# Substitutions in an antibody Fv against ribosomal protein uL23

The binder covers one face of a helix, and the loops at either end, on archaeal large ribosomal subunit protein uL23. This surface mixes basic and acidic side chains with a few nonpolar ones.

Target sequence: MVLKHVLPSEKATLMIDAENKLPFVVDLRANRAEIKREVEIVFETPVKSVRTMISSKGKKKAIIEFEDEGKAKEVGTSLGIL

Starting Fv: VH: QVQLQESGPGLVKPSETLSLTCTVSGFSISNQELHWVRQAPGKGLEWLGVIGKSGKTWYNTPFTSRLTISVDTSKNQFSLKLSSVTAADTAVYYCARQLRNAFDHWGQGTLVTVSS VL: EIVLTQSPDFQSVTPKEKVTITCRASQSVYNELHWYQQKPDQSPKLLIKHASTLESGIPSRFSGSGSGTDFTLTINSLEAEDAATYYCQQSWYLPFTFGQGTKLEIK

Backbone model:
Amino acid sequence: MVLKHVLPSEKATLMIDAENKLPFVVDLRANRAEIKREVEIVFETPVKSVRTMISSKGKKKAIIEFEDEGKAKEVGTSLGIL
Amino acid sequence: QVQLQESGPGLVKPSETLSLTCTVSGFSISNQELHWVRQAPGKGLEWLGVIGKSGKTWYNTPFTSRLTISVDTSKNQFSLKLSSVTAADTAVYYCARQLRNAFDHWGQGTLVTVSS
Amino acid sequence: EIVLTQSPDFQSVTPKEKVTITCRASQSVYNELHWYQQKPDQSPKLLIKHASTLESGIPSRFSGSGSGTDFTLTINSLEAEDAATYYCQQSWYLPFTFGQGTKLEIK
Repeated sequence: MVLKHVLPSEKATLMIDAENKLPFVVDLRANRAEIKREVEIVFETPVKSVRTMISSKGKKKAIIEFEDEGKAKEVGTSLGIL
Repeated sequence: QVQLQESGPGLVKPSETLSLTCTVSGFSISNQELHWVRQAPGKGLEWLGVIGKSGKTWYNTPFTSRLTISVDTSKNQFSLKLSSVTAADTAVYYCARQLRNAFDHWGQGTLVTVSS
Repeated sequence: EIVLTQSPDFQSVTPKEKVTITCRASQSVYNELHWYQQKPDQSPKLLIKHASTLESGIPSRFSGSGSGTDFTLTINSLEAEDAATYYCQQSWYLPFTFGQGTKLEIK
């Protein structure tokens, strides 16, 4: 799987509440479309956008924006970070 | 060497369930997203659905009530069941591996005819 | 769902000529557009992935270009073995969708 884990040590709670977004660590070689599709399949919900970045430690992060309002909070709760 | 092979009955009666198996080799199905695609005779390609690495599925809208895609990881196989078939379901059925969002390997296809 | 419209539906072409096939998406699919070749009674074969990346083992006379909504498959010097039907496919949105196909024949 290209999704490795959610980032609870980041400002995830603020992103969830303010922007309907959820941060993940992903496979270094995963592209945005692979990440989008895996999130959509795993959480059974459409994704509006994906942004990726490489951290200073060489890990790939992805910020997932959900289409449906409140979905980032629902997913965050199901993953135990809220 | 990556290979996919479809198998199942070539003839199915109307209102019954079409059931196909895709046997794969050269990769583990637990590590890949696997798709079913069909092609009615003389027509284009139609995407049916996917089973993801998590075991979750996503079915194309016209098929959500009739289609089941499942996996048997111990046999390195995945399967398709399409219930309540009609003549419109007559097609060549392909299983395909997705790598980086493209279908890099396809089975040879199996023709399923729905007829009395 | 995303509609992919290919042009032309059919083309009869002379060997050695340059062939261009287009695919237009109803919404942006970014670079998530792939091209397949299907010969009669065969499975589709991946030619070009992500708009412009040539799949391993595919002859260099095939190339792809475009992004967003407008994409092109080019065969720079057509060979007789290239007679086939060509499909574009997008992978940005679920459900995945295919173009209607372009059939190439050799004159």

All structures and changes in binding described here come from computation, and none has been measured. Binder residues are marked HC (heavy chain) or LC (light chain) and numbered sequentially along each chain. Each trial is built on and compared with the template, the best design so far.

## Trial 1: LC Tyr93Val

LC Tyr93, in CDR-L3, only grazes target Lys36. With valine there, the variant comes out far behind in the prediction and has no reliable bound structure. So light a contact does not explain the loss, though the tyrosine may help shape its loop.

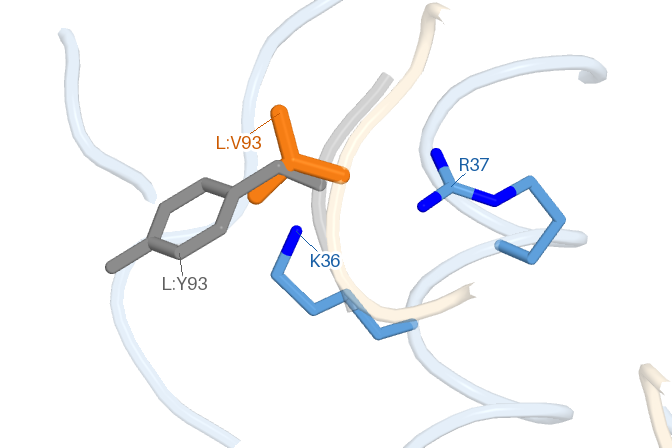
LC Tyr93Val near target Lys36 and Arg37, with the old side chain gray, the new one orange and target residues blue. The close-ups each come from a single predicted structure, whose polar contacts are dashed; the text counts only contacts that most of the models share.

## Trial 2: LC Tyr30Asp

Aspartate replaces LC Tyr30, a CDR-L1 residue that brushes target Arg32. This design comes out ahead in the prediction and becomes the template. LC Asp30 forms a salt bridge with the arginine, so the gain probably comes from turning a marginal contact into a charge pair.

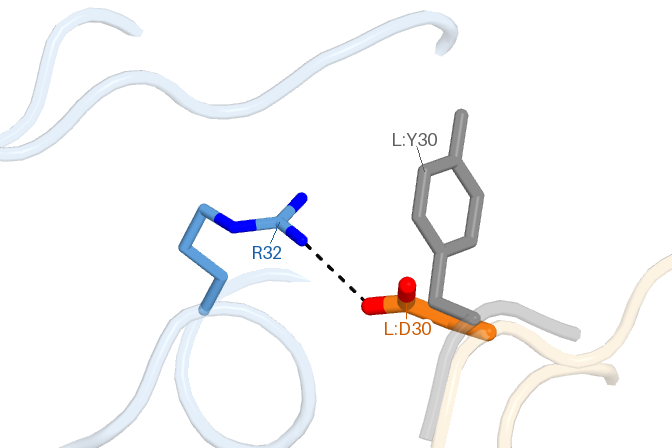
LC Tyr30Asp beside target Arg32.

## Trial 3: HC Glu33Asp

In CDR-H1, HC Glu33 forms a salt bridge with target Arg37 but also lies near the like charge of target Glu38. The shorter aspartate comes out ahead in the prediction and is carried forward.

HC Asp33 only skims target Arg37 and Ile41. HC Lys53 gains a salt bridge with target Glu38, while HC Arg100 loses its hydrogen bond to the target Arg29 backbone. Reduced repulsion and the new charge pair may outweigh the lost contacts.

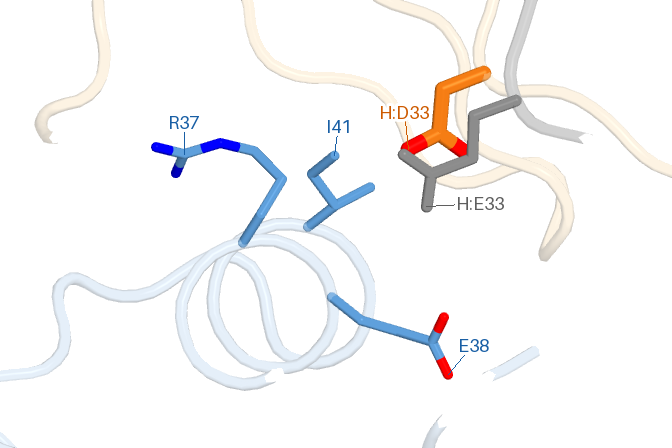
HC Glu33Asp with target Arg37, Glu38 and Ile41.

## Trial 4: HC Gln98Val and HC Asn101Asp

Both positions lie in CDR-H3, where HC Gln98 lightly touches target Arg37 and HC Asn101 grazes target Ala33, Glu34 and Arg37. In the prediction, the valine and aspartate pair comes out far behind. No dependable complex emerges, and this trial alone cannot assign the loss to either substitution.

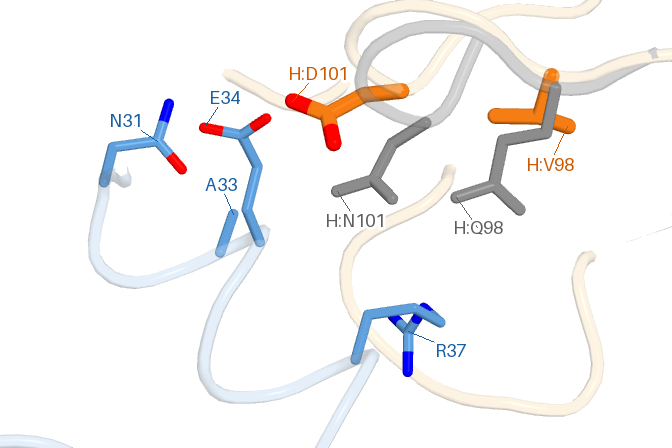
HC Gln98Val and HC Asn101Asp laid onto the template's pose, near target Asn31, Ala33, Glu34 and Arg37.

## Trial 5: HC Asn101Asp

HC Asn101, loosely touching target Ala33, Glu34 and Arg37, now changes to aspartate alone. The variant comes out far behind in the prediction, with its placement on the target uncertain. Aspartate is therefore enough to cause a large loss in this template, perhaps because it brings a negative charge near target Glu34.

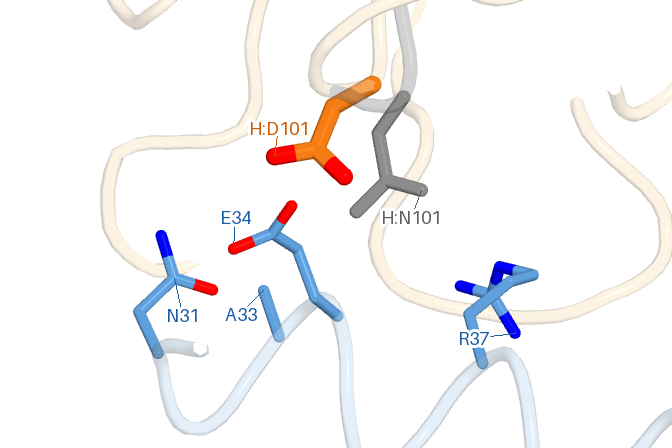
HC Asn101Asp laid onto the template's pose, beside target Asn31, Ala33, Glu34 and Arg37.

## Trial 6: HC Trp58Arg and HC Gln98Val

HC Trp58, in CDR-H2, rests against target Glu40, Glu44 and Thr45, while HC Gln98 just reaches target Arg37. With arginine and valine in their places, the design comes out ahead in the prediction, and both enter the template.

HC Arg58 hydrogen-bonds to the target Glu40 backbone and lies against target Ile41, whereas HC Val98 makes no steady contact. HC Lys56 gains a salt bridge with target Glu44, and HC Asn101 a hydrogen bond to the target Ala33 backbone. Arginine plausibly suits this acidic end of the helix, but neither substitution is tested alone.

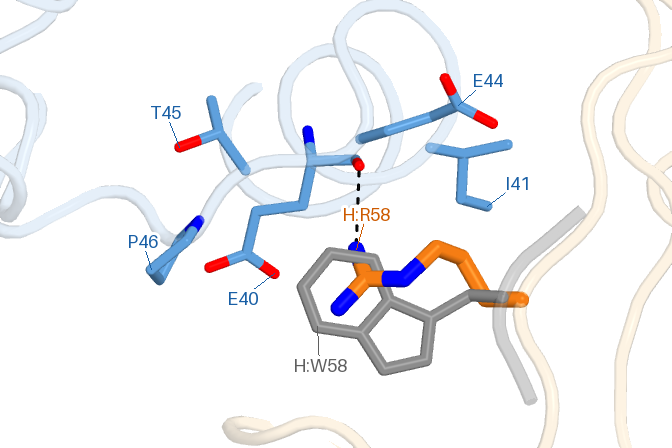
HC Trp58Arg with target Glu40, Ile41, Glu44 and Thr45.

## Trial 7: HC Arg100Gln and HC Asn101His

In CDR-H3, HC Arg100 lies against target Glu34, forms a salt bridge with it and hydrogen-bonds to the target Arg29 backbone. HC Asn101 bonds to the target Ala33 backbone. Changing them to glutamine and histidine leaves the design far behind in the prediction, without a trustworthy bound structure. Removing the positive partner of target Glu34 is a plausible cause, although the bulkier histidine could also contribute.

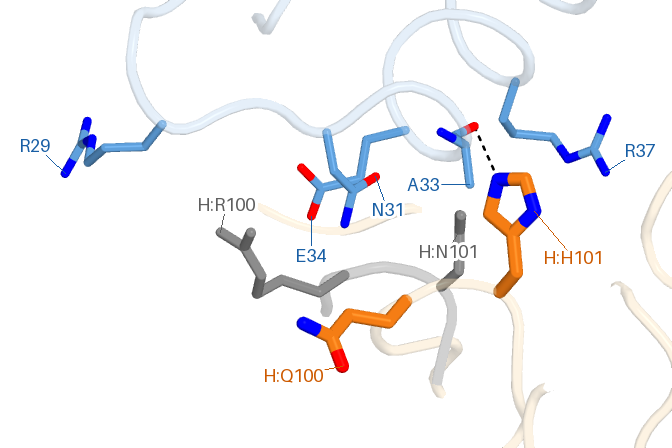
HC Arg100Gln and HC Asn101His near target Arg29, Ala33, Glu34 and Arg37.

## Trial 8: HC Lys56Arg and LC Tyr93Pro

HC Lys56, in CDR-H2, contacts target Ile41 and pairs with target Glu44, while LC Tyr93 brushes target Lys36 and Arg37. The arginine and proline variant comes out far behind in the prediction.

HC Arg56 keeps the lysine's contacts and adds packing and a backbone hydrogen bond at target Val42. LC Pro93 grazes target Lys36. Target Arg37 gains bonds to HC Asp33 and HC Asn101, but loses its hydrogen bonds to the LC Ser91 and LC Trp92 backbones and its packing with LC Leu94. Proline may distort CDR-L3, though its effect is not isolated.

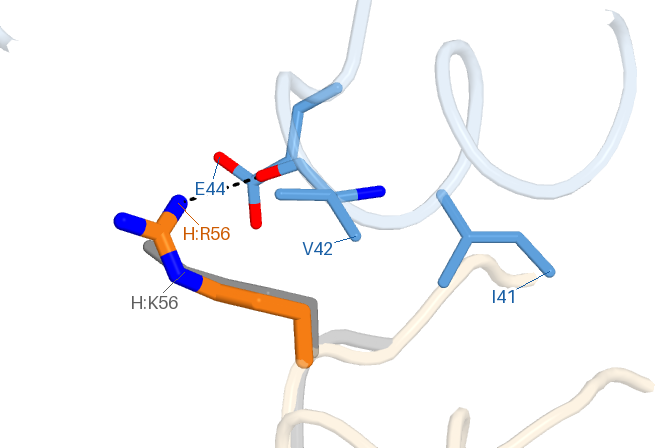
HC Lys56Arg with target Ile41, Val42 and Glu44.

## Trial 9: HC Asp33Glu

HC Asp33, which skims target Arg37 and Ile41, returns to glutamate. The longer side chain comes out behind in the prediction.

It regains packing and a salt bridge with target Arg37, but again approaches target Glu38. HC Asn101 gains contacts with target Asn31, Glu34 and Arg37. Meanwhile, HC Lys53 loses target Met1 and Glu38, and HC Lys56 loses target Ile41. The repulsion and lost CDR-H2 contacts seem to outweigh the gains.

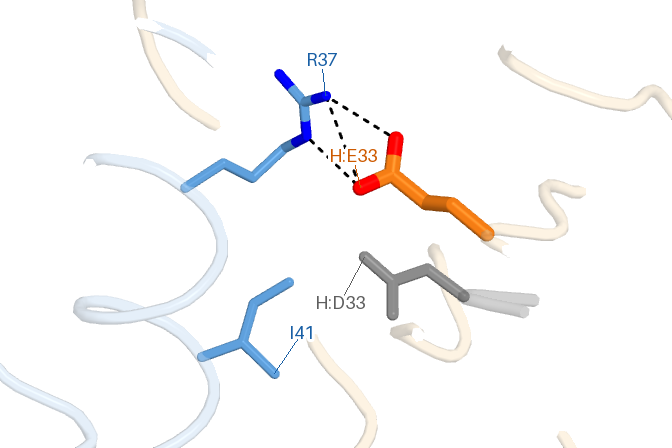
HC Asp33Glu beside target Arg37 and Ile41.

## Trial 10: HC Asn101Asp

In the current template, HC Asn101 hydrogen-bonds to the target Ala33 backbone. The prediction puts the aspartate variant far behind. HC Asp101 only grazes target Asn31, Ala33 and Glu34, and the LC Trp92 backbone loses its bond to target Arg37. Aspartate lacks asparagine's hydrogen-bond donor and finds no positive partner here, which probably accounts for the cost.

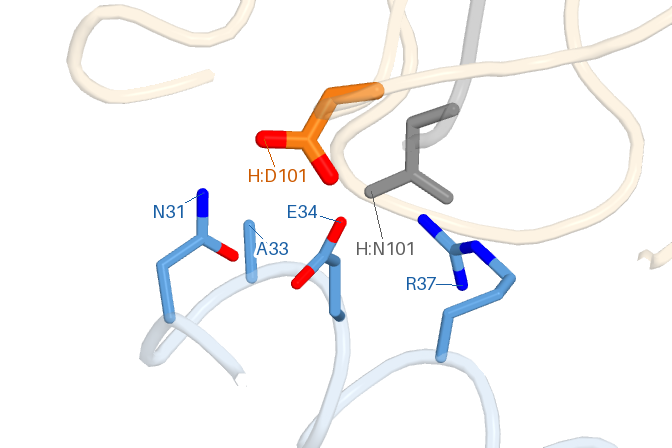
HC Asn101Asp with target Asn31, Ala33, Glu34 and Arg37.

## Trial 11: HC Asp33Glu and HC Asn101Asp

The two preceding substitutions are combined on the same template, where HC Asp33 skims target Arg37 and Ile41 and HC Asn101 bonds to the target Ala33 backbone. Together they come out ahead in the prediction, and the pair is carried forward.

Both acids form salt bridges with target Arg37. HC Glu33 also packs against it, now without the close approach to target Glu38. HC Asp101 hydrogen-bonds to target Asn31, though it sits near the like charge of target Glu34. LC Leu94 gains contact with target Ile41, while HC Lys53 loses target Met1 and Glu38 and HC Lys56 loses its bridge to target Glu44.

Each substitution loses alone, so the benefit belongs to the combination. The two acids may settle the arginine in a position that neither secures separately.

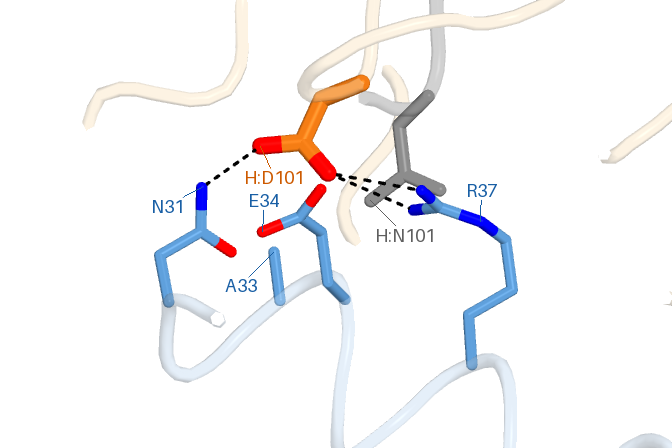
HC Asn101Asp among target Asn31, Ala33, Glu34 and Arg37.

## Trial 12: HC Asp101Tyr

Tyrosine replaces HC Asp101, which bonds to target Asn31 and Arg37 and lies near target Glu34. This variant comes out far behind in the prediction. The ring makes only a glancing contact with target Asn31. Any relief from repulsion is apparently too small to repay the lost salt bridge and hydrogen bond.

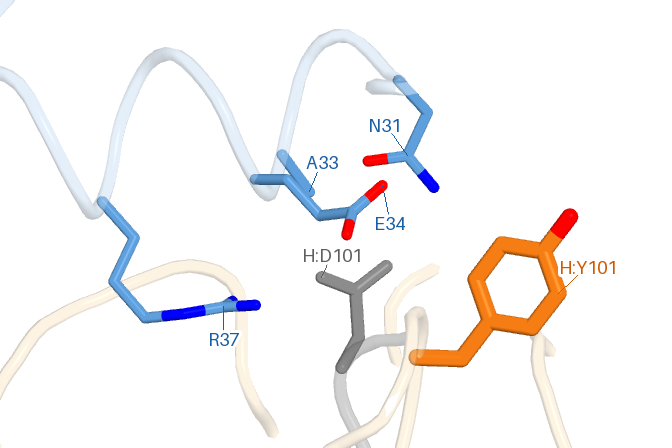
HC Asp101Tyr near target Asn31, Ala33, Glu34 and Arg37.

## Trial 13: HC Lys56Ile and LC Glu32Tyr

HC Lys56 now rests on target Val42, and LC Glu32, in CDR-L1, on target Ala33. With isoleucine and tyrosine, the design comes out behind in the prediction.

HC Ile56 contacts target Ile41 and Val42. LC Tyr32 covers target Asn31, Arg32 and Ala33 and hydrogen-bonds to that arginine's backbone. However, HC Val50 loses target Ile41, and HC Arg100 moves against the like-charged target Arg29. These shifts may outweigh the added packing, but they cannot be traced to one substitution.

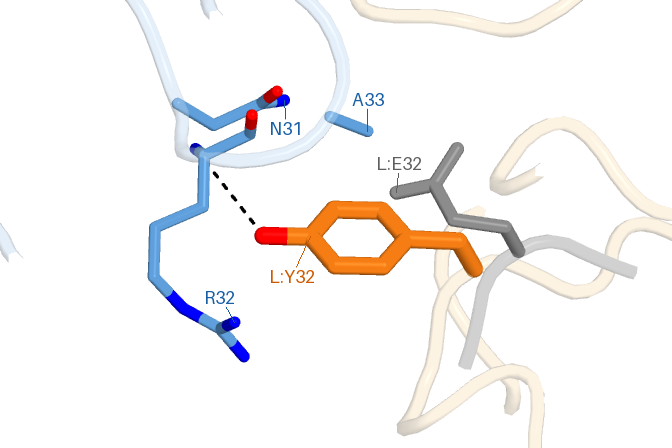
LC Glu32Tyr with target Asn31, Arg32 and Ala33.

## Trial 14: HC Lys53Asn and HC Lys56Ile

These CDR-H2 lysines lie against target Val2 and Val42, respectively. Their replacement by asparagine and isoleucine puts the variant behind in the prediction. HC Asn53 only brushes target Met1, Val2 and Glu38. HC Ile56 contacts target Ile41 and Val42, and HC Val50 again loses target Ile41. Isoleucine may displace that contact, and removing two positive charges near an acidic surface could add to the cost.

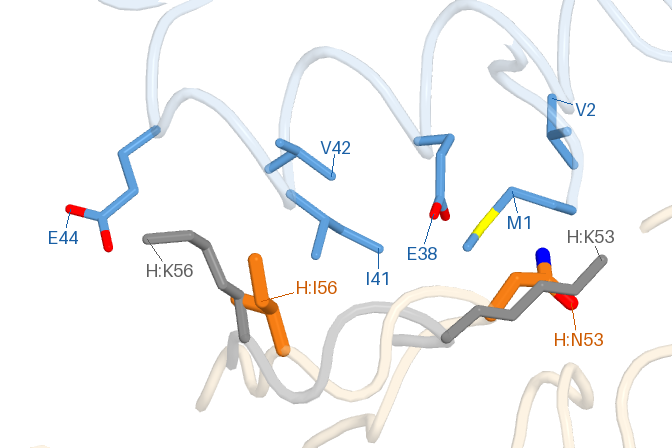
HC Lys53Asn and HC Lys56Ile near target Met1, Val2, Glu38, Ile41 and Val42.

## Trial 15: LC Leu94Gln

LC Leu94, in CDR-L3, sits against target Arg37 and Ile41. Glutamine comes out behind in the prediction. It stays against target Arg37 and hydrogen-bonds to that residue's backbone and to target Glu40, but gives up target Ile41. HC Lys56, LC Ser91 and LC Trp92 also lose contacts with target Val42, Arg37 and Arg32, respectively. The new polar bonds appear to be a poor exchange for leucine's nonpolar fit.

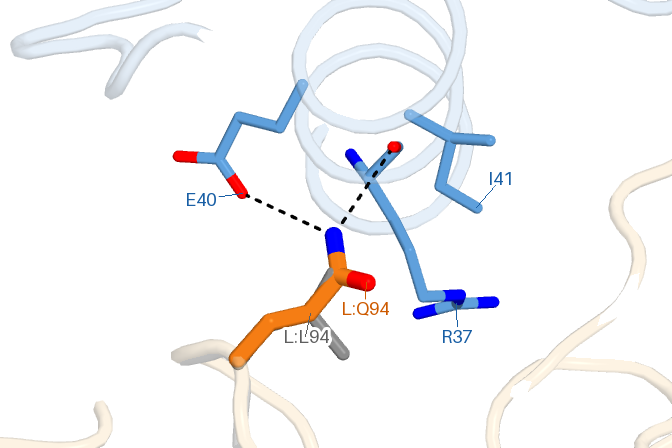
LC Leu94Gln beside target Arg37, Glu40 and Ile41.

## Trial 16: HC Gly52Trp and HC Asp101Gln

HC Gly52, in CDR-H2, just reaches target Ile41, and HC Asp101 bonds to target Asn31 and Arg37. In the prediction, the tryptophan and glutamine variant comes out far behind.

HC Trp52 packs against target Ile41 as HC Val50 loses it. HC Gln101 contacts target Ala33 and Glu34 and offers target Arg37 a hydrogen bond instead of a salt bridge. That arginine also loses HC Glu33 packing and its LC Ser91 backbone bond. Its disturbed surroundings probably matter, and either substitution could contribute.

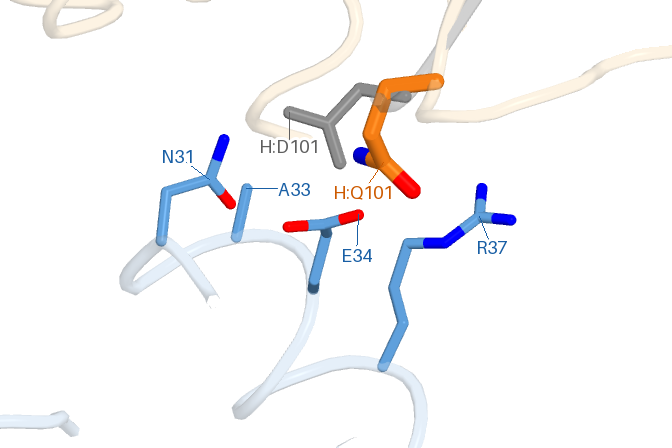
HC Asp101Gln with target Asn31, Ala33, Glu34 and Arg37.

## Trial 17: HC Gly52Trp and LC Ser91Gln

HC Gly52 grazes target Ile41, while LC Ser91, in CDR-L3, hydrogen-bonds through its backbone to target Arg37. Enlarged to tryptophan and glutamine, the pair comes out far behind in the prediction and yields no reliable complex. Crowding is plausible, since both variants with HC Trp52 fare poorly, but neither isolates it.

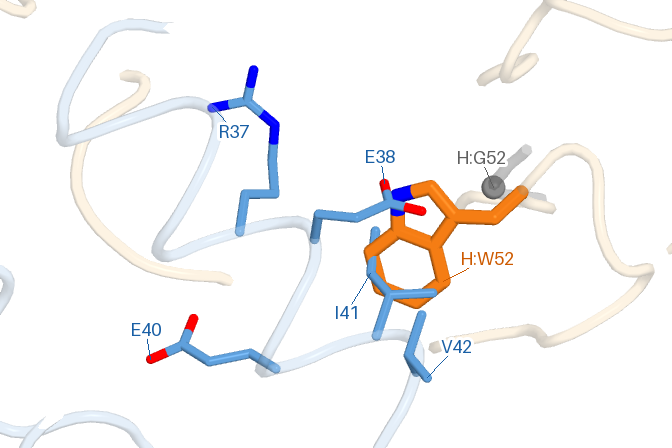
HC Gly52Trp laid onto the template's pose, near target Arg37, Glu38, Glu40, Ile41 and Val42.

## Trial 18: LC Glu32Thr

Threonine replaces LC Glu32, which rests on target Ala33. The variant comes out about level in the prediction, and the template keeps glutamate. LC Thr32 makes only faint contact with the alanine, suggesting that this packing contributes little.

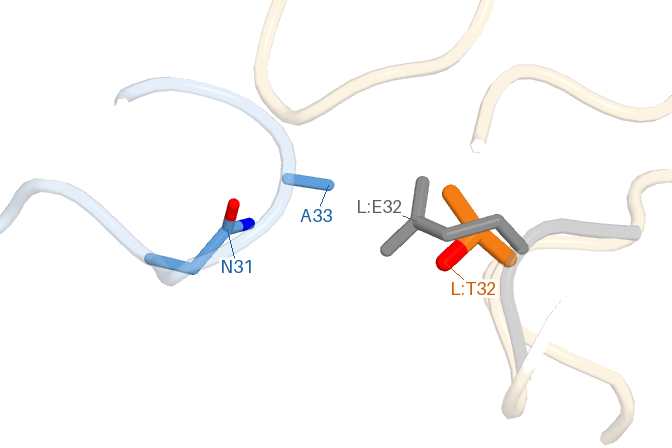
LC Glu32Thr beside target Asn31 and Ala33.

## The resulting design and the target's preferences

The best design is that of trial 11, which comes out far ahead of the start in the prediction and has a confidently modelled interface. It carries LC Tyr30Asp, HC Trp58Arg, HC Gln98Val and HC Asn101Asp, with HC position 33 back at glutamate.

Final Fv: VH: QVQLQESGPGLVKPSETLSLTCTVSGFSISNQELHWVRQAPGKGLEWLGVIGKSGKTRYNTPFTSRLTISVDTSKNQFSLKLSSVTAADTAVYYCARVLRDAFDHWGQGTLVTVSS VL: EIVLTQSPDFQSVTPKEKVTITCRASQSVDNELHWYQQKPDQSPKLLIKHASTLESGIPSRFSGSGSGTDFTLTINSLEAEDAATYYCQQSWYLPFTFGQGTKLEIK

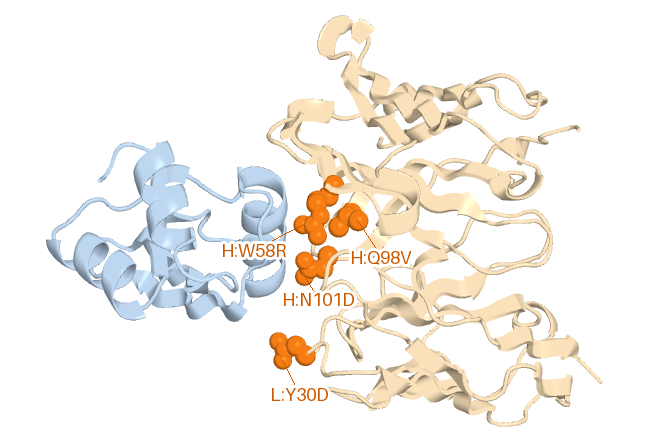
The whole final complex, with the target pale blue, the binder pale orange and side chains that differ from the start as orange spheres.

The predictions favor a binder that surrounds target Arg37. HC Glu33 and HC Asp101 supply salt bridges, LC Leu94 and LC Phe96 nonpolar packing, and LC Ser91 a backbone hydrogen bond. The acids are favored as a pair, since HC Asp101 falls far behind whenever the shorter HC Asp33 accompanies it.

Around this center, the predictions favor complementary charges, with LC Asp30 facing target Arg32 and HC Arg100 facing target Glu34. The aromatic LC Trp92 covers target Arg32, Ala33 and Lys36, while the aliphatic HC Val50 and LC Leu94 meet target Ile41. HC Lys53 and HC Lys56 rest on target Val2 and Val42. HC Arg58 and HC Val98 are favored together, although neither makes a steady contact in the final model, and LC position 32 tolerates threonine.

The predictions disfavor tyrosine at HC 101, glutamine at LC 94 and valine at LC 93. Paired substitutions also cast doubt on proline at LC 93, tryptophan at HC 52 and isoleucine at HC 56. Extra contacts at the edge bring no predicted gain in variants that also disturb the packing around target Arg37 and Ile41.